The target is the archaeal 50S ribosomal protein L18e: MKDSFATAVTEELQRAGRGKDAKFLGNISRLMSKPRKNLASVNLAKLDRITKKGEVVVVPGKLLGTGLLAHKLEIYSFGASKAAVEGVEKAGGSISPILELVKKHPKGTGVRIIK

The starting design is a 66-residue minibinder: MSRREELLEEYDRIMRVIERVYRRLARKAGGEERRRLRWEKFRAAARLSRVFLPLIEEAEREEERQ

In silico complex, binder last:
């Protein structure tokens, strides 16, 4: 039940069945069921306290929904609770997986790392 | 094409599938269900990022040695 969306993605990729994607799909499905060990946890209250509107932030860990974020941020993290995602979006910001940071900010200029 | 670039392109290809699945499901969804689907999209993308990041780092190290 928790992985119905992930299952749909896997099935779509497997149905396409093209080249390296099919082999990689099997690895992705397996890895998606084995989360990494604990990383740093940062909640919205901490982010609100130490960041300014419009900043680009990396959380090398999981963002938690405790507290209130009252300004817009562009956030990249390994994970986030549902409440954290909702709180970030409610403040007008965005949250994406860390690898999107590599694509959008390849040099890391102006990016803050918050642990 | 370098191994790092191949990995990033493969990440992008899978992300496009994730986005397409999200768009398909969210088309019929109301506000609360749409918020849940956005979280599930983020969750799937985050798991994909966790898979690709060490592979990209390893590819970068190999390029450094050569």
């Amino acid at each position: 039940m928790k992985d119905s969306f992930a299952t749909a993605v896997t099935e779509e990729l497997q149905r396409a069945g093209r080249g390296k994607d099919a082999k990689f799909l099997g690895n992705i499905s397996r890895l998606m069921s084995k989360p990494r060990k604990n990383l740093a946890s940062v909640n919205l209250a901490k982010l609100d306290r130490i960041t300014k509107k419009g900043e680009v932030v990396v959380v090398p860990g999981k963002l938690l929904g405790t507290g209130l974020l009252a300004h817009k941020l562009e956030i990249y993290s390994f994970g986030a609770s549902k409440a954290a995602v909702e709180g970030v979006e409610k403040a007008g910001g965005s949250i994406s997986p860390i690898l999107e940071l590599v694509k959008k900010h390849p040099k890391g200029t102006g990016v803050r790392i918050i642990k | 094409m370098s191994r790092r670039e191949e990995l990033l392109e493969e990440y992008d290809r899978i992300m496009r599938v994730i986005e397409r699945v999200y768009r398909r499901l969210a088309r019929k969804a109301g506000g609360e269900e749409r918020r849940r689907l956005r979280w599930e999209k983020f969750r799937a993308a985050a798991r994909l990022s966790r898979v690709f990041l060490p592979l990209i780092e390893e590819a970068e190290r190999e390029e450094e040695r050569q």

The binder lays two helices across the target. The first meets a helical face around target F5, V9 and E12 and reaches target L99 to K103. The second runs past target G79 to E89, I95 to L99, I28 and L31. All structures and outcomes here come from a prediction model rather than from measurement, so real binding may differ.

Each trial edits the best binder so far, called the incumbent, and is compared with it. Residues belong to the binder unless marked as the target's.

Trial 1. E10 sits near the like-charged target D21, and E40 rests on target F5. What do E10A and E40N do?

Prediction: The modelled interface holds about level, and the starting design stays. A10 meets target F24, N40 still touches target F5, and I14 and L48 gain nonpolar contacts. Neither glutamate seems essential.

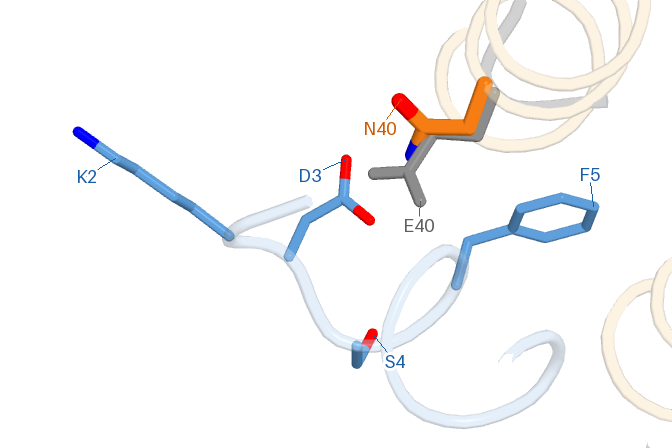
E40N beside target D3, S4 and F5, with the old side chain gray, the new one orange and target residues blue. Only one of the repeated predictions is pictured each time, with dashes for its possible hydrogen bonds; the text follows the consensus of the predictions, so the two can differ.

Trial 2. Y11 lies against target L99, E100 and K103, hydrogen-bonding to E100, while I18 covers target F5 and V9. How do Y11R and I18V fare?

Prediction: The modelled interface deteriorates sharply, leaving no reliable pose. Arginine lacks tyrosine's ring and valine is shorter than isoleucine, so either edit could loosen the first helix.

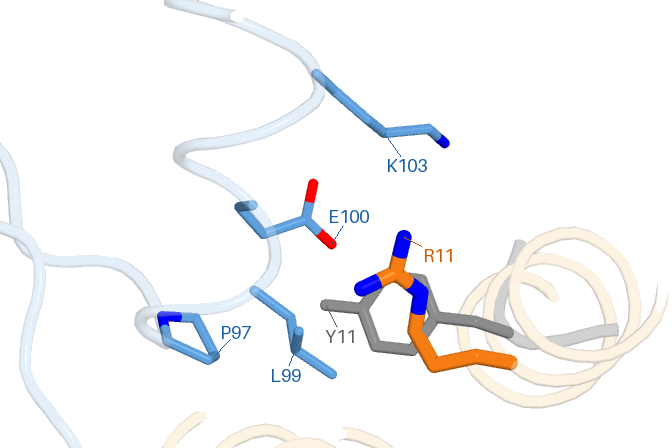
Y11R with target L99, E100 and K103.

Trial 3. K41 touches target F5, and I56 touches target L99. What follows from K41Q and I56M?

Prediction: A large improvement in the modelled interface makes this the incumbent. Both new residues keep the old partners; elsewhere L8 reaches target K103 and S49 meets target P97. Neutral glutamine may suit a phenyl ring's surroundings better than charged lysine, but the edits' effects cannot be separated.

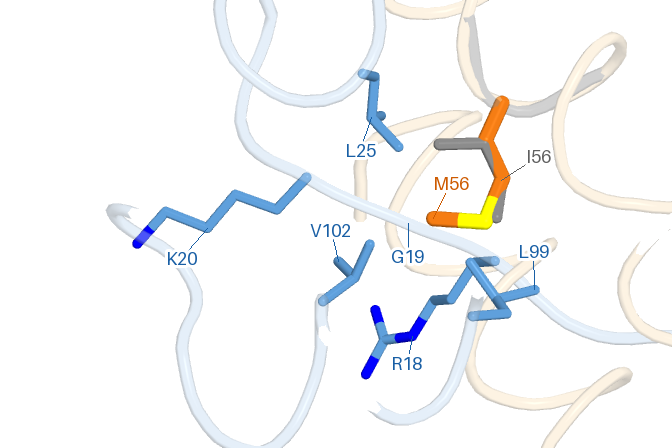
I56M near target L25, L99 and V102, with the designs superimposed.

Trial 4. F52 now only grazes target L99, and E60 and E64 have no lasting target contact. What of F52Y, E60I and E64I?

Prediction: The modelled interface deteriorates. Y52 lies against target F24 and L99, while neither isoleucine finds a partner. The contacts do not explain the loss, though a hydroxyl among nonpolar groups or exposed isoleucines could be costly.

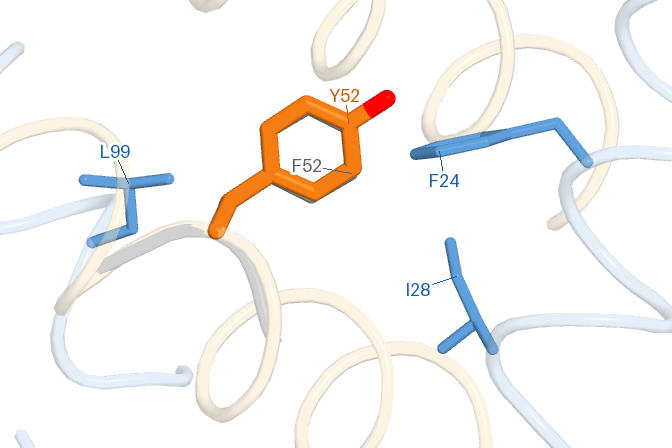
F52Y with target F24, I28 and L99, with the designs superimposed.

Trial 5. E10 has no stable partner in the incumbent, V21 contacts target F5, A8, V9 and E12, and R36 brushes target K82. What happens with E10D, V21L and R36Q?

Prediction: The modelled interface improves, and all three edits are carried forward. The pose shifts: D10 forms a salt bridge with target K20, L21 settles on target S4 and F5, and Q36 hydrogen-bonds to target K82. R13 also pairs with target E12. Better charge matching plausibly helps, though no edit is tested alone.

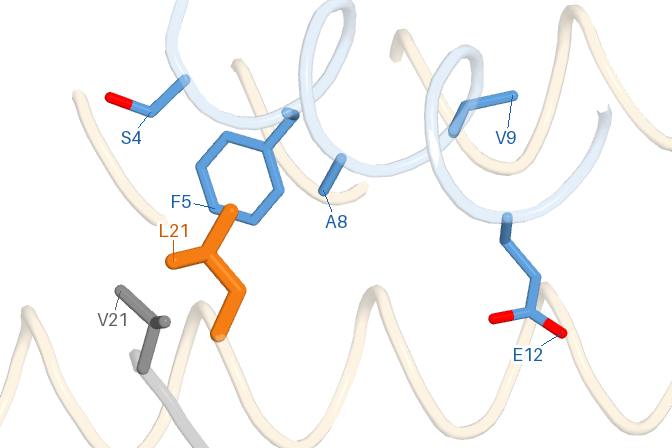
V21L among target S4, F5, A8, V9 and E12.

Trial 6. R38 lies along target V85 and E89, with a salt bridge to E89 and a hydrogen bond to the target I95 backbone. E40 touches target F5. How do R38L and E40Q compare?

Prediction: Here the modelled interface deteriorates markedly. L38 keeps the packing but cannot make either polar bond, and Q40 stays on target F5. Since an amide at position 40 was tolerated in trial 1, losing the arginine is the likelier cause.

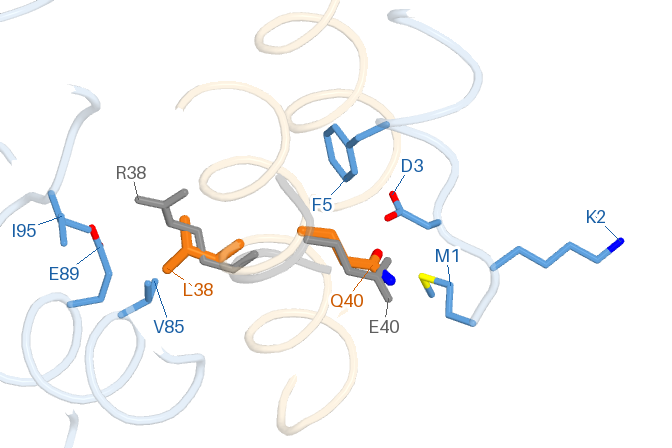
R38L and E40Q with target F5, V85, E89 and I95.

Trial 7. W39 rests on target S81 and K82 and hydrogen-bonds to the target A80 backbone. F42 nestles among target G79, A80, V85, I95 and S96. What comes of W39Q and F42Q?

Prediction: The modelled interface deteriorates severely, and the binder cannot be placed with confidence. Flexible, polar glutamines probably cannot replace the broad surfaces these rings present.

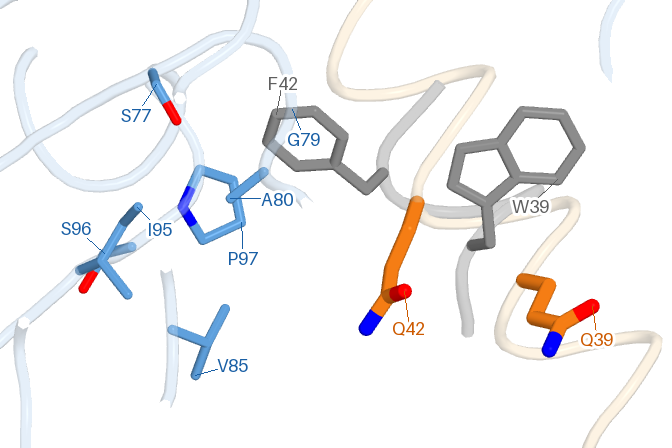
F42Q and W39Q with target G79, A80, V85, I95 and S96.

Trial 8. M15 lightly touches target P97 and E100, and R35 lies against target E86. What is the effect of M15L and R35Y?

Prediction: The result is a steep deterioration of the modelled interface. L15 only skims target E100, Y35 contacts target E86 and K90, and R13 loses its salt bridge to target E12. Removing a positive charge beside the target's glutamates may contribute.

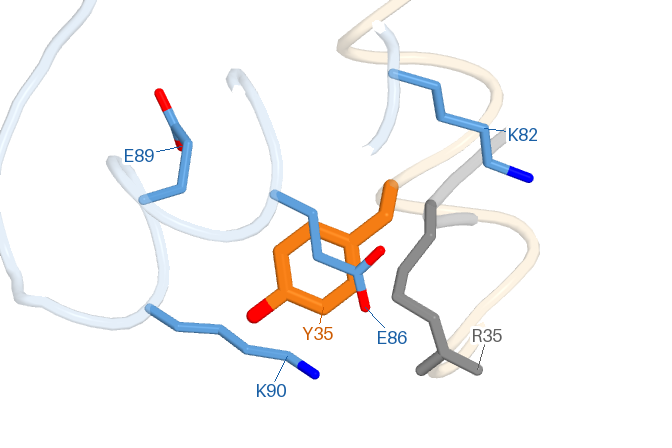
R35Y near target K82, E86, E89 and K90.

Trial 9. L8 contacts target K103, and Q41 contacts target F5. Where do L8D and Q41Y lead?

Prediction: No dependable pose emerges, and the modelled interface deteriorates greatly. Tyrosine may be too bulky where slender lysine and glutamine both fit. Aspartate could pair with the target lysine, but it also favors helices less than leucine does.

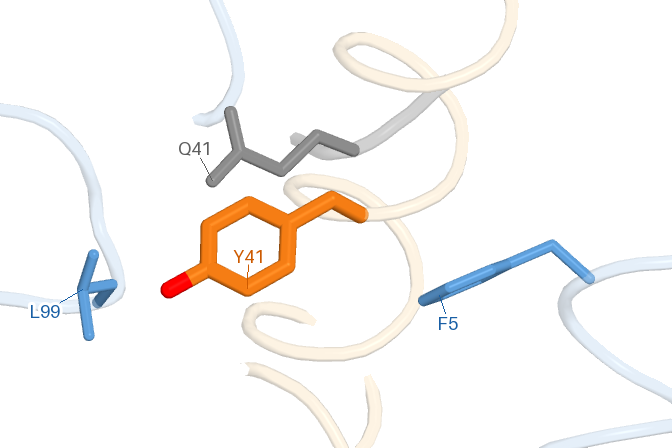
Q41Y with target F5 and L99.

Trial 10. R3 has no regular target partner, W39 sits by target A80, S81 and K82, and V51 meets target I28, L31 and M32. What do R3W, W39A and V51L bring?

Prediction: The modelled interface deteriorates substantially. W3 finds no partner, A39 retains only target K82, and L51 only target M32. The bonds from E32 and Q36 to target K82, and from R38 to the target backbone, also vanish. Alanine likely leaves a gap, and leucine may fit its patch less well than compact valine.

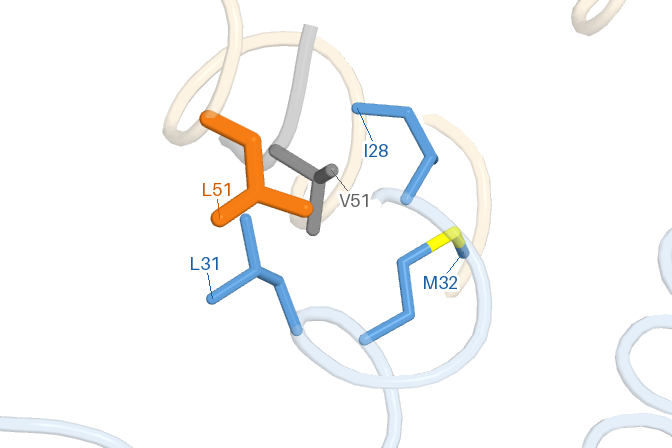
V51L with target I28, L31 and M32.

Trial 11. I14 contacts target V9, E12 and L13. R50 lies against target F78 and the like-charged target R36, and hydrogen-bonds to the F78 backbone. How do I14V and R50F turn out?

Prediction: They make the modelled interface deteriorate. V14 keeps only target L13, and R13 switches from target E12 to D21. F50 touches target R36, L39 and F78 but cannot form the hydrogen bond. That loss and the shorter reach at position 14 may outweigh any relief of repulsion.

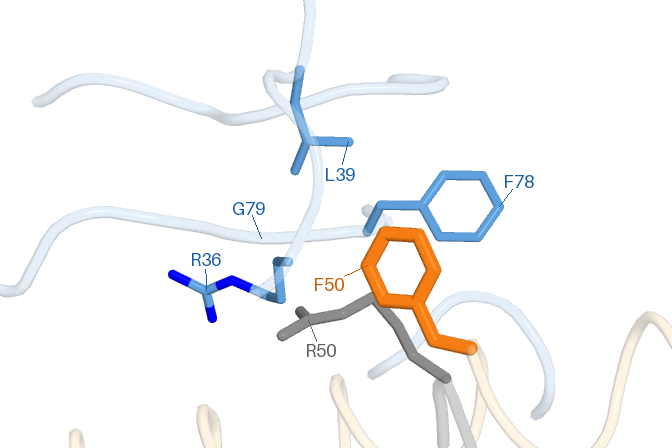
R50F with target R36, L39, F78 and G79.

Trial 12. S49 touches target P97 and hydrogen-bonds to the target L99 backbone, R50 bonds to the target F78 backbone, and V51 lies on target I28, L31 and M32. What about S49I, R50Y and V51S?

Prediction: The deterioration of the modelled interface is large, with no trustworthy pose. Together the edits probably sacrifice backbone hydrogen bonds and put a polar group on a nonpolar patch.

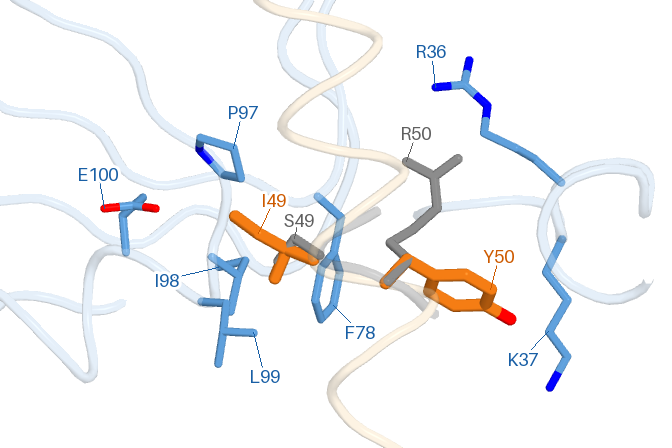
R50Y and S49I near target R36, F78, P97 and L99, with the designs superimposed.

Trial 13. E32 forms a salt bridge with target K82 while sitting near target E86, E40 touches target F5, and R47 touches target M32. What results from E32M, E40P and R47Y?

Prediction: The modelled interface deteriorates heavily, and the binder's placement becomes uncertain. Proline within the second helix is a natural suspect because it interrupts helical hydrogen bonding, although methionine also forfeits the salt bridge.

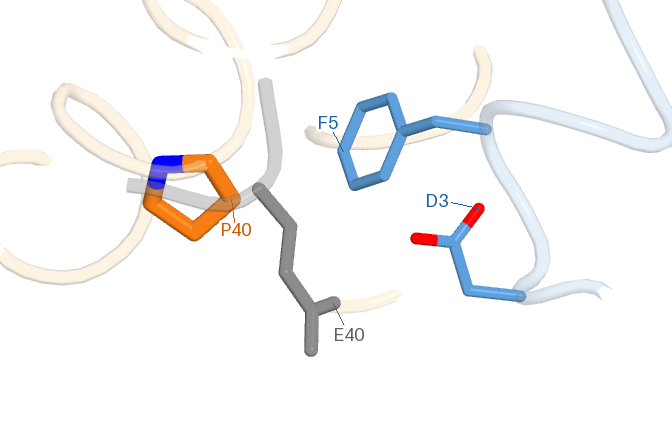
E40P beside target D3 and F5, with the designs superimposed.

Trial 14. Y22 lies against target F5, which A44 just grazes. How does the design respond to Y22R and A44E?

Prediction: It loses any well-defined pose as the modelled interface deteriorates drastically. The edits remove a ring and add charges around a hydrophobic target side chain, likely spoiling its enclosure.

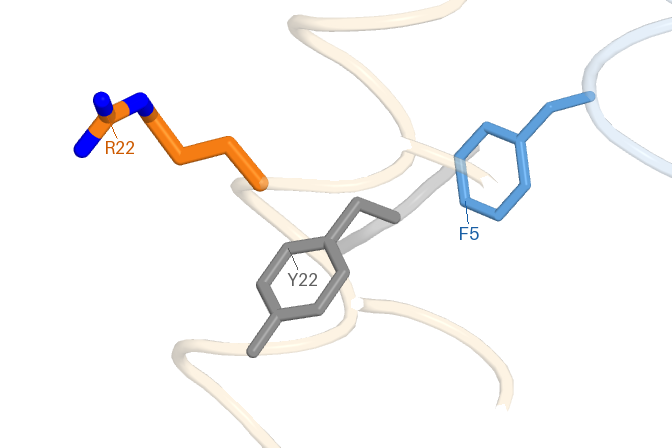
Y22R beside target F5, with the designs superimposed.

Trial 15. V17 contacts target E12, R35 target E86, and A45 target P97. What do V17Y, R35Y and A45I produce?

Prediction: The modelled interface deteriorates sharply, with no credible pose. Bulk at positions 17 and 45 may hold the helices off the target, and R35Y was also part of the setback in trial 8.

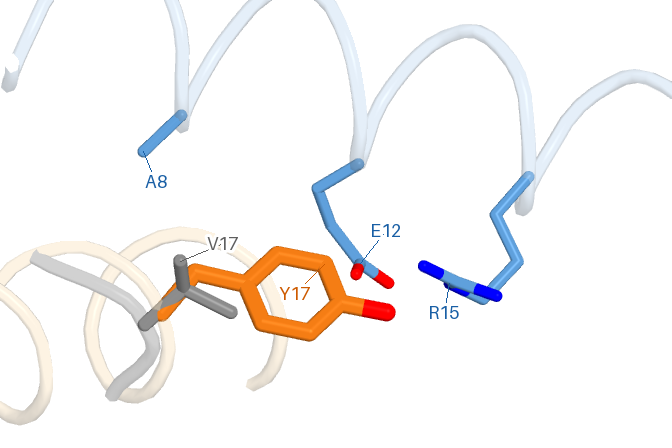
V17Y near target A8, E12 and R15, with the designs superimposed.

Trial 16. W39 lies on target S81 and K82 and bonds to the target A80 backbone, while M56 touches target L99. What happens with W39Y and M56I?

Prediction: The modelled interface improves, and this variant becomes the incumbent. Y39 keeps target S81 and K82 without the backbone bond, I56 still meets target L99, and L8 leaves target K103. The contacts offer no clear reason for the gain, but suggest that a ring at position 39 matters more than its hydrogen bond. Isoleucine's return also implies that methionine is not required at position 56.

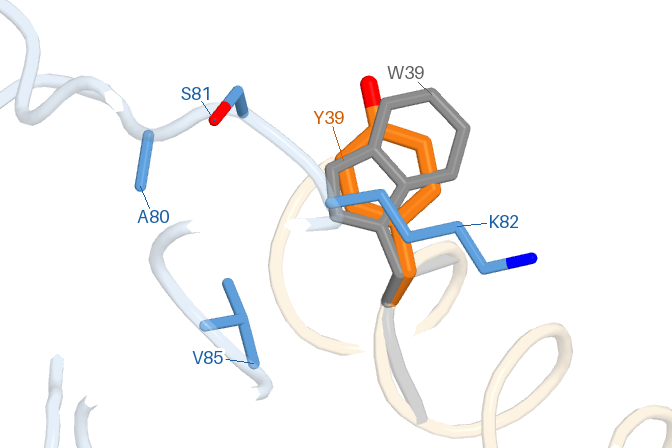
W39Y with target A80, S81, K82 and V85.

Trial 17. L21 rests on target S4 and F5, R38 bonds to target E89 and the I95 backbone, and F42 sits among target G79, A80, V85, I95 and S96. How do L21M, R38E and F42L fare?

Prediction: A severe deterioration of the modelled interface leaves the pose unresolved. E38 would face the like-charged target E89, and leucine may underfill the phenylalanine's niche. The share due to L21M is unknown.

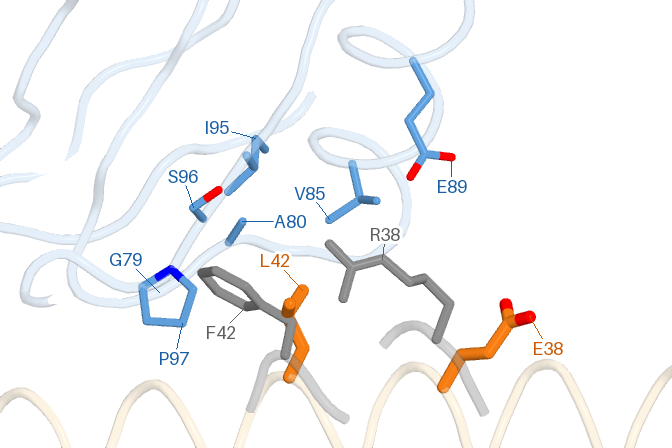
F42L and R38E with target A80, V85, E89, I95 and S96.

The best design is the one from trial 16. It carries E10D, V21L, R36Q, W39Y and K41Q, and its confidently modelled interface improves greatly on the start.

Its sequence is: MSRREELLEDYDRIMRVIERLYRRLARKAGGEERRQLRYEQFRAAARLSRVFLPLIEEAEREEERQ

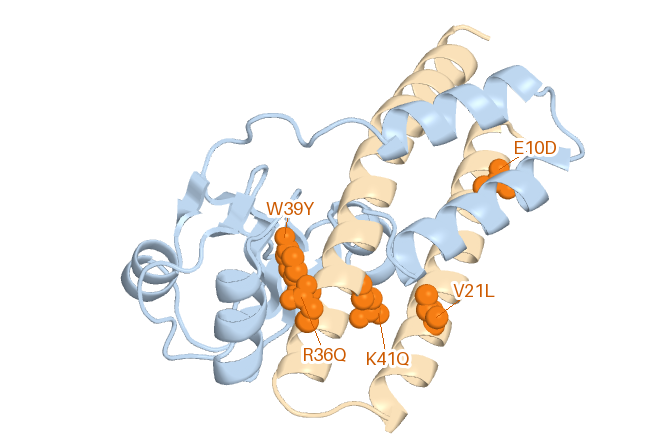
The final complex, with the target pale blue, the binder pale orange and side chains that differ from the start as orange spheres.

The predictions favor enclosing target F5 with I18, L21 and Y22, alongside a slender Q41 and a small A44. They favor an aromatic residue at 39 against target S81 and K82, phenylalanine at 42 by target V85 and I95, and Y11 beside target L99 and E100. Nonpolar I14 covers target V9 and L13, compact V51 suits target I28, L31 and M32, and either isoleucine or methionine at 56 meets target L99.

Around this packing, the predictions favor matched polar partners: R38 for target E89 and the I95 backbone, S49 and R50 for the target backbone at L99 and F78, D10 for target K20, and neutral Q36 for target K82. Because the edits came in groups, these individual preferences remain inferences. The predictions argue against extra bulk at 17, 41 and 45, new charges around target F5, proline within a helix, small or polar replacements for the rings at 39 and 42, and trading well-paired arginines for hydrophobic or acidic residues.